The starting design is an 86-residue helical minibinder, and its target is a phage tail protein from Alphaproteobacteria, or possibly one domain of it.

Target sequence: MAQTRTLINRTGHPLAVTLVIRKGDHPTLTSGSVAVTLAAGADPQSGQDRSRQDVAYGDAVDTHLARIETQLMRDGAVLGAWTIEVVRDSGLDRALDTLAVIEFLFDGRAVVVSCVPPERQQFAFAAANPEPT

Starting binder: VDYSEDYGLSPEGYKLFVFIRVLLLRKFFSMSKKENEKFYNSDEEVNKLVKKVNKKIKKRFNGKLSISDDDLKKFIKSLLLFFIEV

A model of the two together, with the target as the first chain:
């Protein structure tokens, strides 16, 4: 069965994402890719939020990703490109197998992927975010 | 674009959240499930990580943003528990 994930762009920039599909359970071979461009935020004119998009990938055999390729853009130019390897059986591989959401963050130096539900992280930081003294 | 409201955080809290999350996920994404479980169950290793991350926070934000060791430990353990459960 193909996998469906909601990709969420929280980098602050338009983001081109390519999901590269692992061939079966093979450690290095790939079987295809799916590409999507995520807007930086919601479009207030249309009410559409193209920074969040559902993407389907794979099939009944090829159910995992081998890597996630990203290009961060500004005014049509690439600001940077980062590839996130999905090592077989790594924490990332297991998270991507389980969760319906893939969130992209930008820390000023690289694009990173989060598969942890935002609600869990929100609660931790809401409790932990006092004003500095 | 300011995402702090999506997380229920101030702009400064969001900057701290992103910094901490990036550091921790880079570490934990590279671990096997067995490695994550071993780390979660090692109070010594978790406490070492708390100290390392707080040192990096202090350096990154020139001491202007902070989180207590206890709260950071809770965040680290919550994130590790997720990786154990998957």
């Amino acid at each position: 069965m193909a996998q469906t994930r909601t990709l969420i762009n929280r980098t602050g920039h338009p983001l081109a994402v390519t999901l590269v599909i692992r061939k079966g359970d093979h450690p290095t071979l790939t079987s295809g890719s799916v590409a999507v461009t995520l807007a930086a935020g919601a479009d207030p004119q249309s009410g559409q939020d193209r920074s969040r998009q559902d993407v389907a990938y794979g099939d009944a055999v090829d159910t995992h990703l081998a890597r996630i390729e990203t290009q961060l853009m500004r005014d049509g130019a690439v600001l940077g490109a980062w590839t996130i390897e999905v090592v077989r059986d790594s924490g990332l591989d297991r998270a991507l197998d389980t969760l319906a959401v893939i969130e992209f963050l930008f820390d000023g130096r690289a694009v990173v992927v989060s598969c942890v539900p935002p609600e869990r992280q929100q609660f931790a930081f809401a409790a932990a975010n006092p004003e500095p003294t | 674009v300011d995402y702090s409201e999506d997380y229920g955080l101030s702009p400064e809290g969001y900057k701290l959240f992103v910094f901490i999350r990036v550091l921790l996920l880079r570490k934990f994404f590279s671990m096997s499930k067995k490695e994550n479980e071993k780390f979660y169950n090692s109070d010594e290793e978790v406490n070492k990580l708390v100290k390392k991350v707080n040192k990096k926070i202090k350096k990154r934000f020139n001491g202007k943003l902070s989180i207590s060791d206890d709260d950071l430990k809770k965040f680290i353990k919550s994130l590790l528990l997720f990786f154990i459960e998957v």

The binder sits on the target mainly through its first and fourth helices. Its Leu9, Phe17, Ile20, Ile67 and Phe75 gather around target Phe125, while its C-terminal end lies against the target helix carrying Gly91, Arg94 and Ala95. The binder's N-terminal loop reaches across to target Arg10. All structures and binding effects described here come from computation, and none has been measured in a laboratory.

Each variant is made from the best design so far, the incumbent, and compared with it.

## Variant 1: R21Q/F82H

With R21Q/F82H, computed binding stays about the same. Binder Arg21 forms a salt bridge with target Glu103 and hydrogen bonds with Ser114 and Val116, whereas glutamine simply rests against target Leu105. At binder position 82, histidine gives up target Ala95 and Leu99, keeps Val116 and Pro117, and adds Arg120 and a hydrogen bond to the Cys115 backbone. Either both replacements are tolerated or their effects cancel. The starting design remains the incumbent.

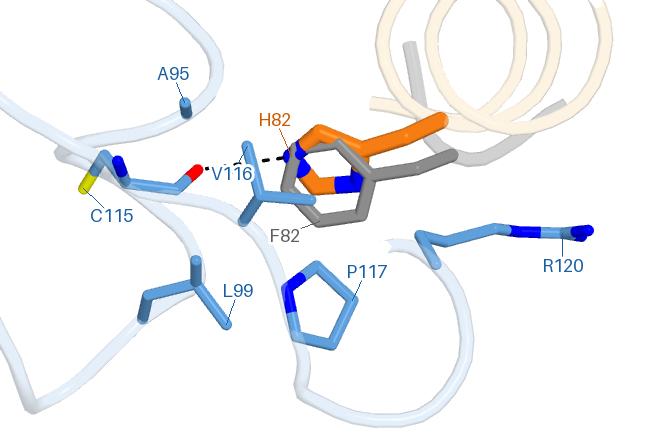
F82H, with the old side chain in gray, the new one in orange, and target residues including Cys115, Val116 and Pro117 in blue. Only one of the repeated predictions is pictured each time, with dashes for its possible hydrogen bonds; the text follows the consensus of the predictions, so the two can differ.

## Variant 2: F83N

F83N is predicted to impair binding severely. Binder Phe83, in the fourth helix, covers target Gly91 and hydrogen-bonds to Arg94 through its own backbone. The variant has no reliable placement on the target and is dropped. Glycine leaves room for a bulky partner, and a small polar asparagine may fill that room poorly.

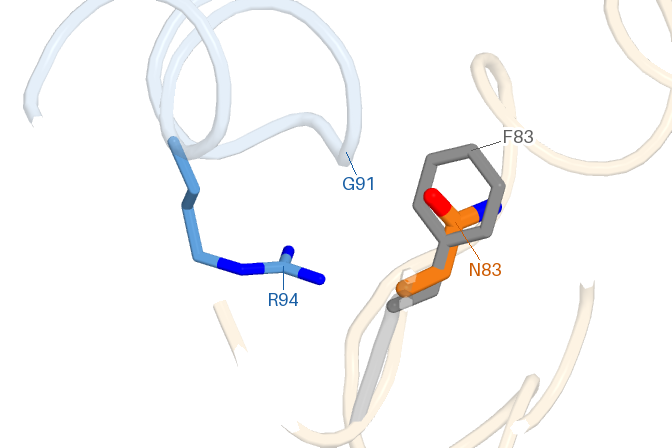
F83N beside target Gly91 and Arg94.

## Variant 3: L9M/K74E

Predicted affinity increases with L9M/K74E. Methionine, longer and more flexible than leucine, keeps the binder loop's contact with target Phe125 and also reaches Gln122. Binder Lys74 has no stable partner, and the glutamate replacing it only grazes target Phe123. Binder Val22 also picks up target Leu105. Broader packing may explain the gain, though neither replacement is tested alone. Both are carried forward.

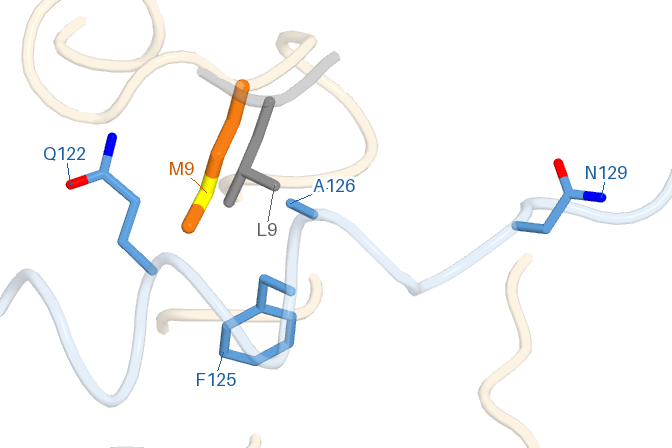
L9M with target Gln122, Phe125, Ala126 and Asn129.

## Variant 4: K33E/D71K

K33E/D71K is inferior by the score. Glutamate at binder position 33 might seem a natural match for target Arg94, but it only lies against that residue, as the lysine does. The binder's new Lys71 hardly reaches target Ala124. Meanwhile, binder Phe82 loses target Ala95, and binder Phe83 loses its backbone bond to Arg94, suggesting a looser fourth helix. The incumbent stays.

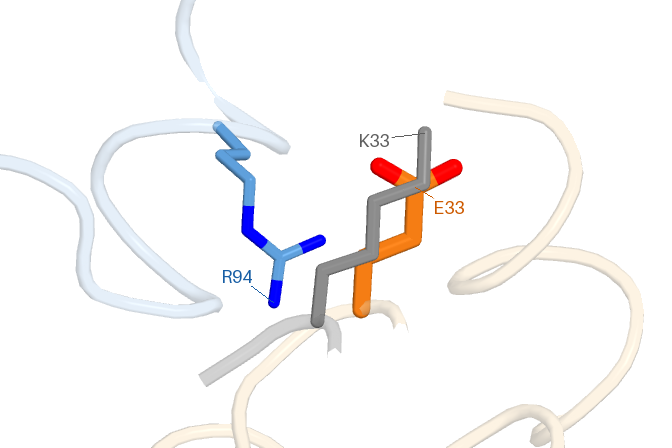
K33E next to target Arg94.

## Variant 5: D6S/F17M

Computed binding goes down with D6S/F17M. Serine cannot replace the salt bridge from binder Asp6 to target Arg10, and nearby binder Tyr3 lets go of target Gly12. Methionine at binder position 17 still meets target Phe125, but without an aromatic ring. Either change could be responsible, and neither is kept.

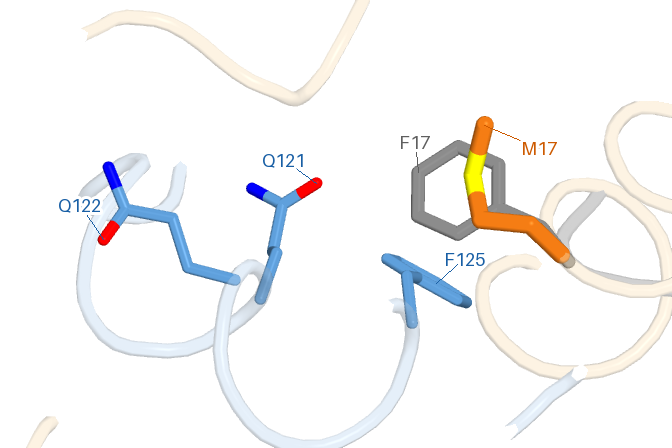
F17M with target Gln121, Gln122 and Phe125.

## Variant 6: F29W/K33R

The F29W/K33R variant is expected to be a stronger binder. In the binder's first helix, Trp29 preserves the backbone hydrogen bonds to target Gly91 and Leu92, while its larger ring gains Ile84 and Val112 and leaves Cys115. Binder Arg33 lies against target Arg94 despite their shared charge, as the flat ends of arginines sometimes do. The two contributions cannot be separated, and the pair becomes part of the incumbent.

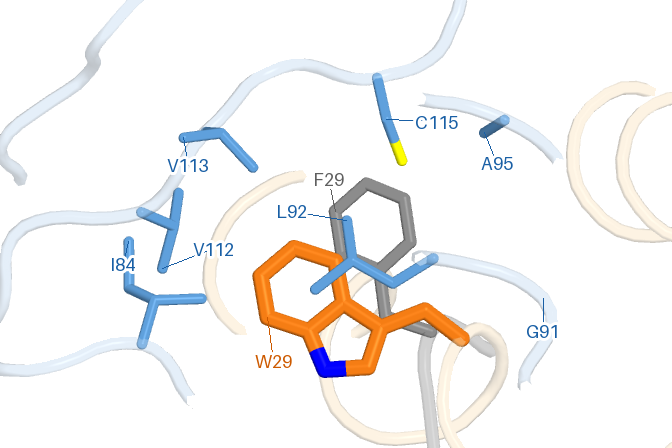
F29W among target residues including Ile84, Leu92, Val112 and Val113.

## Variant 7: F75L/V86E

With F75L/V86E, predicted affinity decreases sharply. In the incumbent, binder Phe75 contacts target Gln121 and Phe125, and binder Val86 rests on target Arg94 and Ala95. The variant yields no trustworthy complex, so its contacts are unknown. Losing a ring at one patch or adding a charge at the other could be to blame. Both replacements are discarded.

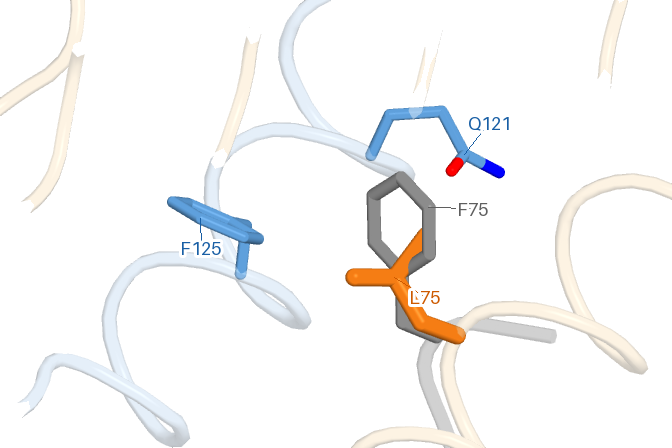
F75L near target Gln121 and Phe125.

## Variant 8: R33E/E85S

R33E/E85S is far inferior by the score. Binder Glu33 gains a salt bridge with target Arg94, but serine at binder position 85 abandons the one with target Arg120. Binder Arg26 also ends up near the like-charged target Arg109. The new bridge evidently does not offset the other changes, and this is the second variant with Glu33 to be set aside.

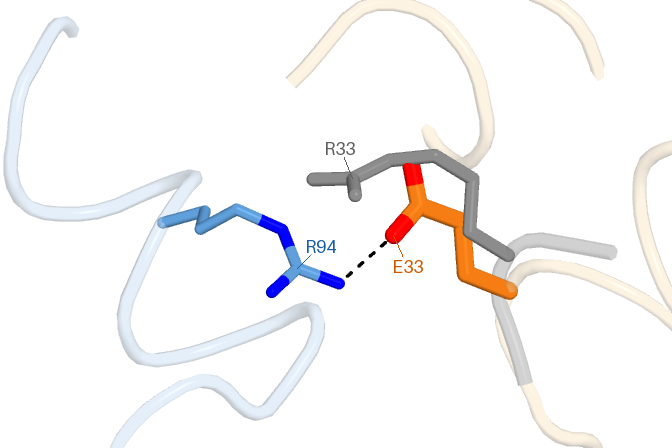
R33E beside target Arg94, with the old binder superimposed on the new pose.

## Variant 9: R21T/F75Y

R21T/F75Y is predicted to improve binding. Threonine at binder position 21 gives up arginine's hydrogen bonds to target Ser114, Gln121 and Val116, and only brushes Leu105. Binder Tyr75 keeps a ring against target Gln121 and Phe125, though its backbone bond to Gln121 is gone. These contacts do not explain the gain. One possibility is that stripping water from a buried arginine costs more than its bonds repay. Both replacements join the incumbent.

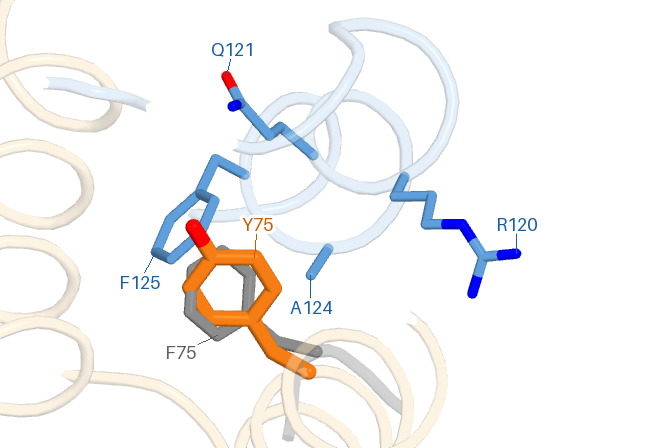
F75Y with target Arg120, Gln121, Ala124 and Phe125.

## Variant 10: F17I/V86D

With F17I/V86D, computed binding goes down steeply. Binder Ile17 retains target Phe125 but loses Gln121, and binder Asp86 makes no lasting contact where valine touches target Arg94. The whole binder shifts, and its Ile20 parts from target Phe125. Either the branched isoleucine or the acidic end residue may upset the fit. The incumbent is unchanged.

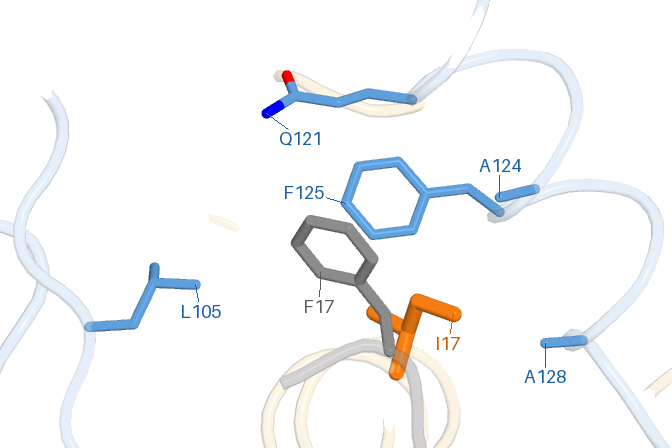
F17I among target residues including Leu105, Gln121 and Phe125.

## Variant 11: Y14L/E85Q

Y14L/E85Q is expected to give a weaker binder. Binder Tyr14 lightly touches target Arg10 and Leu105, while leucine holds on to neither. Glutamine at binder position 85 still hydrogen-bonds to target Arg120, but lacks the charge for a salt bridge. That loss plausibly contributes, and the pair is not kept.

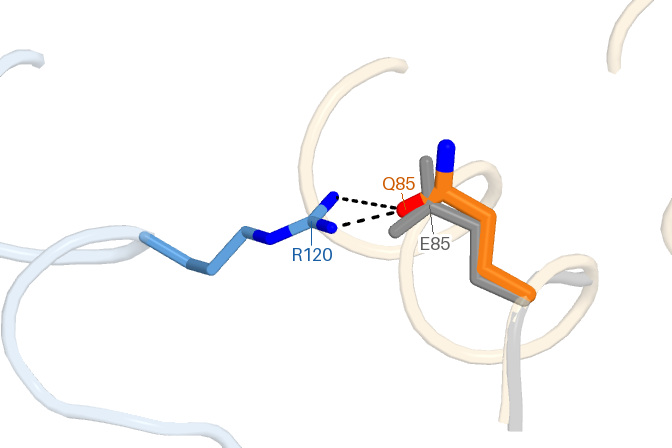
E85Q facing target Arg120.

## Variant 12: Y3H

Predicted affinity decreases with Y3H. Histidine stays against target Arg10 but loses the hydrogen bond from binder Tyr3 to the backbone of target Ala40, perhaps because it is too short to span the gap. More distant contacts with target Phe123 and Pro130 also disappear. The incumbent keeps its tyrosine.

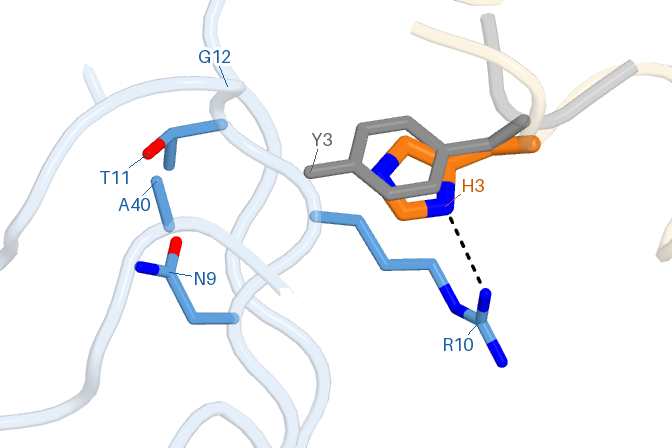
Y3H near target residues including Arg10, Gly12 and Ala40.

## Variant 13: E12Q/R26V

E12Q/R26V is predicted to impair binding greatly. The two positions lie toward opposite ends of the binder's first helix, where Glu12 meets target Pro130 and Arg26 stretches over target Ala110 and Val112. No dependable bound arrangement emerges, so the cause is uncertain. Valine's shorter reach and weaker preference for helices are candidates, as is the loss of either charge. The variant is rejected.

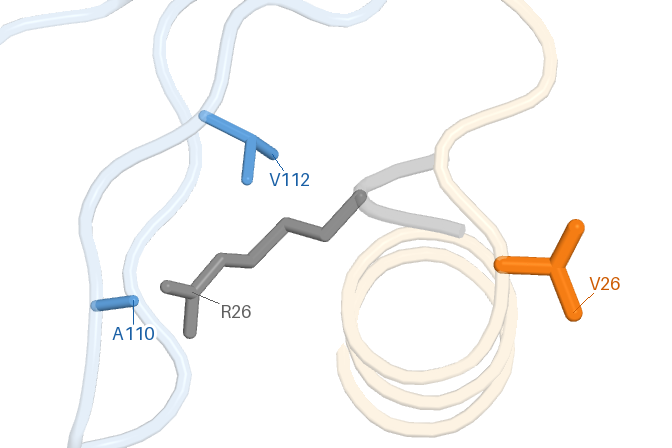
R26V by target Ala110 and Val112, with the variant superimposed on the earlier design's pose.

## Variant 14: V18I/F82L

V18I/F82L is expected to be a much weaker binder. Binder Ile18 keeps target Asp107 and adds Leu105. Binder Phe82 spans target Ala95, Cys115, Val116, Pro117 and Arg120, whereas leucine reaches only Leu99 and Val116. This site may prefer a flat ring, which would fit the neutral result with histidine, although both tests include a second replacement. The incumbent stands.

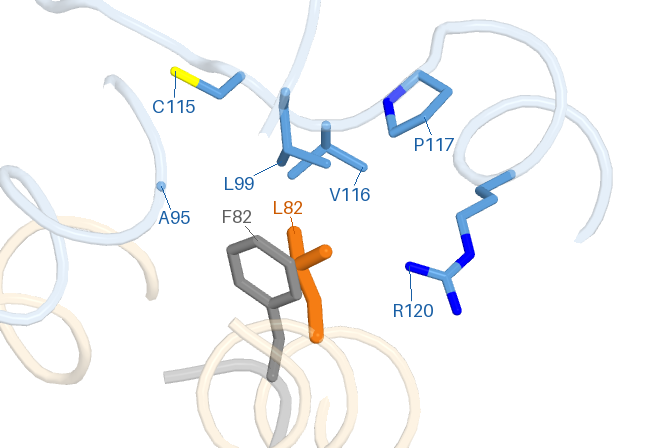
F82L among target residues including Ala95, Leu99, Val116 and Pro117.

## Variant 15: Y7H/E85W

Computed binding goes down with Y7H/E85W. Binder position 7 trades its hydrogen bond to target Glu103 for bonds to Gln121 and Gln122. Tryptophan at binder position 85 forfeits the salt bridge with target Arg120 and finds no stable partner. New links from binder Asp6 to target Arg52 and from binder Ser78 to Arg120 apparently do not compensate, and neither replacement is retained.

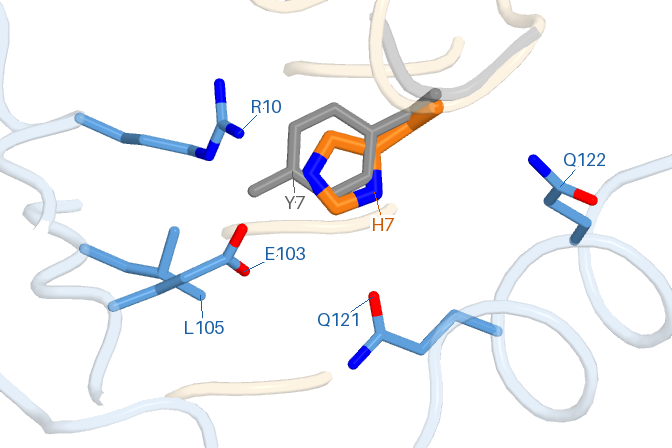
Y7H with target residues including Glu103, Gln121 and Gln122.

## Variant 16: W29N

W29N is superior by the score. Asparagine sheds tryptophan's packing against target Ile84, Val112 and Val113, but still touches Leu92 and preserves the binder's backbone bonds to Ser90, Gly91 and Leu92. It also adds a hydrogen bond to the backbone of target Val113. Satisfying a polar group on that strand may be worth more than covering it with a large ring. This variant becomes the incumbent.

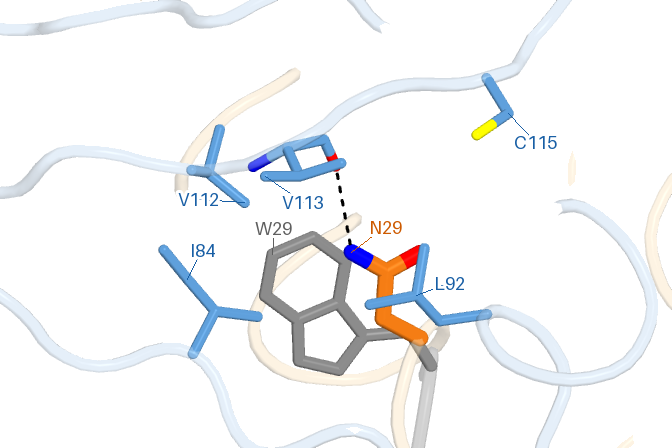
W29N with target residues including Ile84, Leu92 and Val113.

## Variant 17: F83L

F83L leaves predicted affinity essentially unchanged. Leucine covers target Gly91 as phenylalanine does, and the binder's backbone bond to target Arg94 survives. Set beside F83N, this suggests that the position needs hydrophobic bulk but not necessarily a ring. The incumbent keeps Phe83.

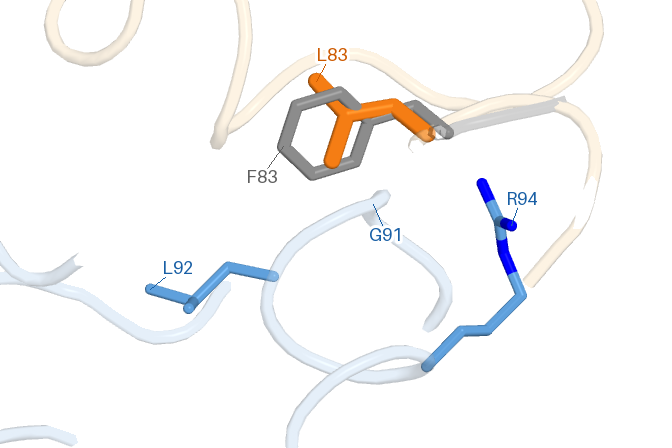
F83L beside target Gly91, Leu92 and Arg94.

## The final design and what the target favors

The best design is variant 16, which carries L9M/R21T/F29N/K33R/K74E/F75Y relative to the start. It is expected to be a far stronger binder than the starting design, and its interface is modelled with confidence.

Final binder: VDYSEDYGMSPEGYKLFVFITVLLLRKFNSMSRKENEKFYNSDEEVNKLVKKVNKKIKKRFNGKLSISDDDLKEYIKSLLLFFIEV

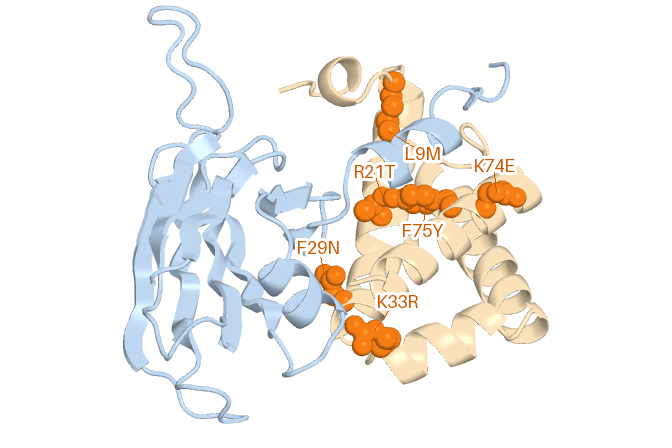
The final complex, with the target in pale blue, the binder in pale orange, and side chains that differ from the start as orange spheres.

The predictions favor two largely hydrophobic patches. Around target Phe125, they favor binder Met9 and rings at positions 17 and 75, supported by Ile20 and Ile67. At the binder's C-terminal end, they favor a ring at 82 against target Val116 and Pro117, and phenylalanine or leucine at 83 over target Gly91.

The favored polar residues on the binder have specific partners: Tyr3 and Asn29 bond to target backbone, while Asp6 and Glu85 pair with target Arg10 and Arg120, respectively. A small threonine serves at binder position 21, and arginine at 26 and 33.

The predictions argue against asparagine at binder position 83, histidine at 3, loss of the charge at 85, and aliphatic substitutes for the rings at 17, 75 and 82. They also disfavor acidic residues at 33 or 86, however inviting target Arg94 looks. The evidence is firmest at positions 3, 29 and 83, where single replacements isolate the effect, while the other preferences are inferred from paired changes.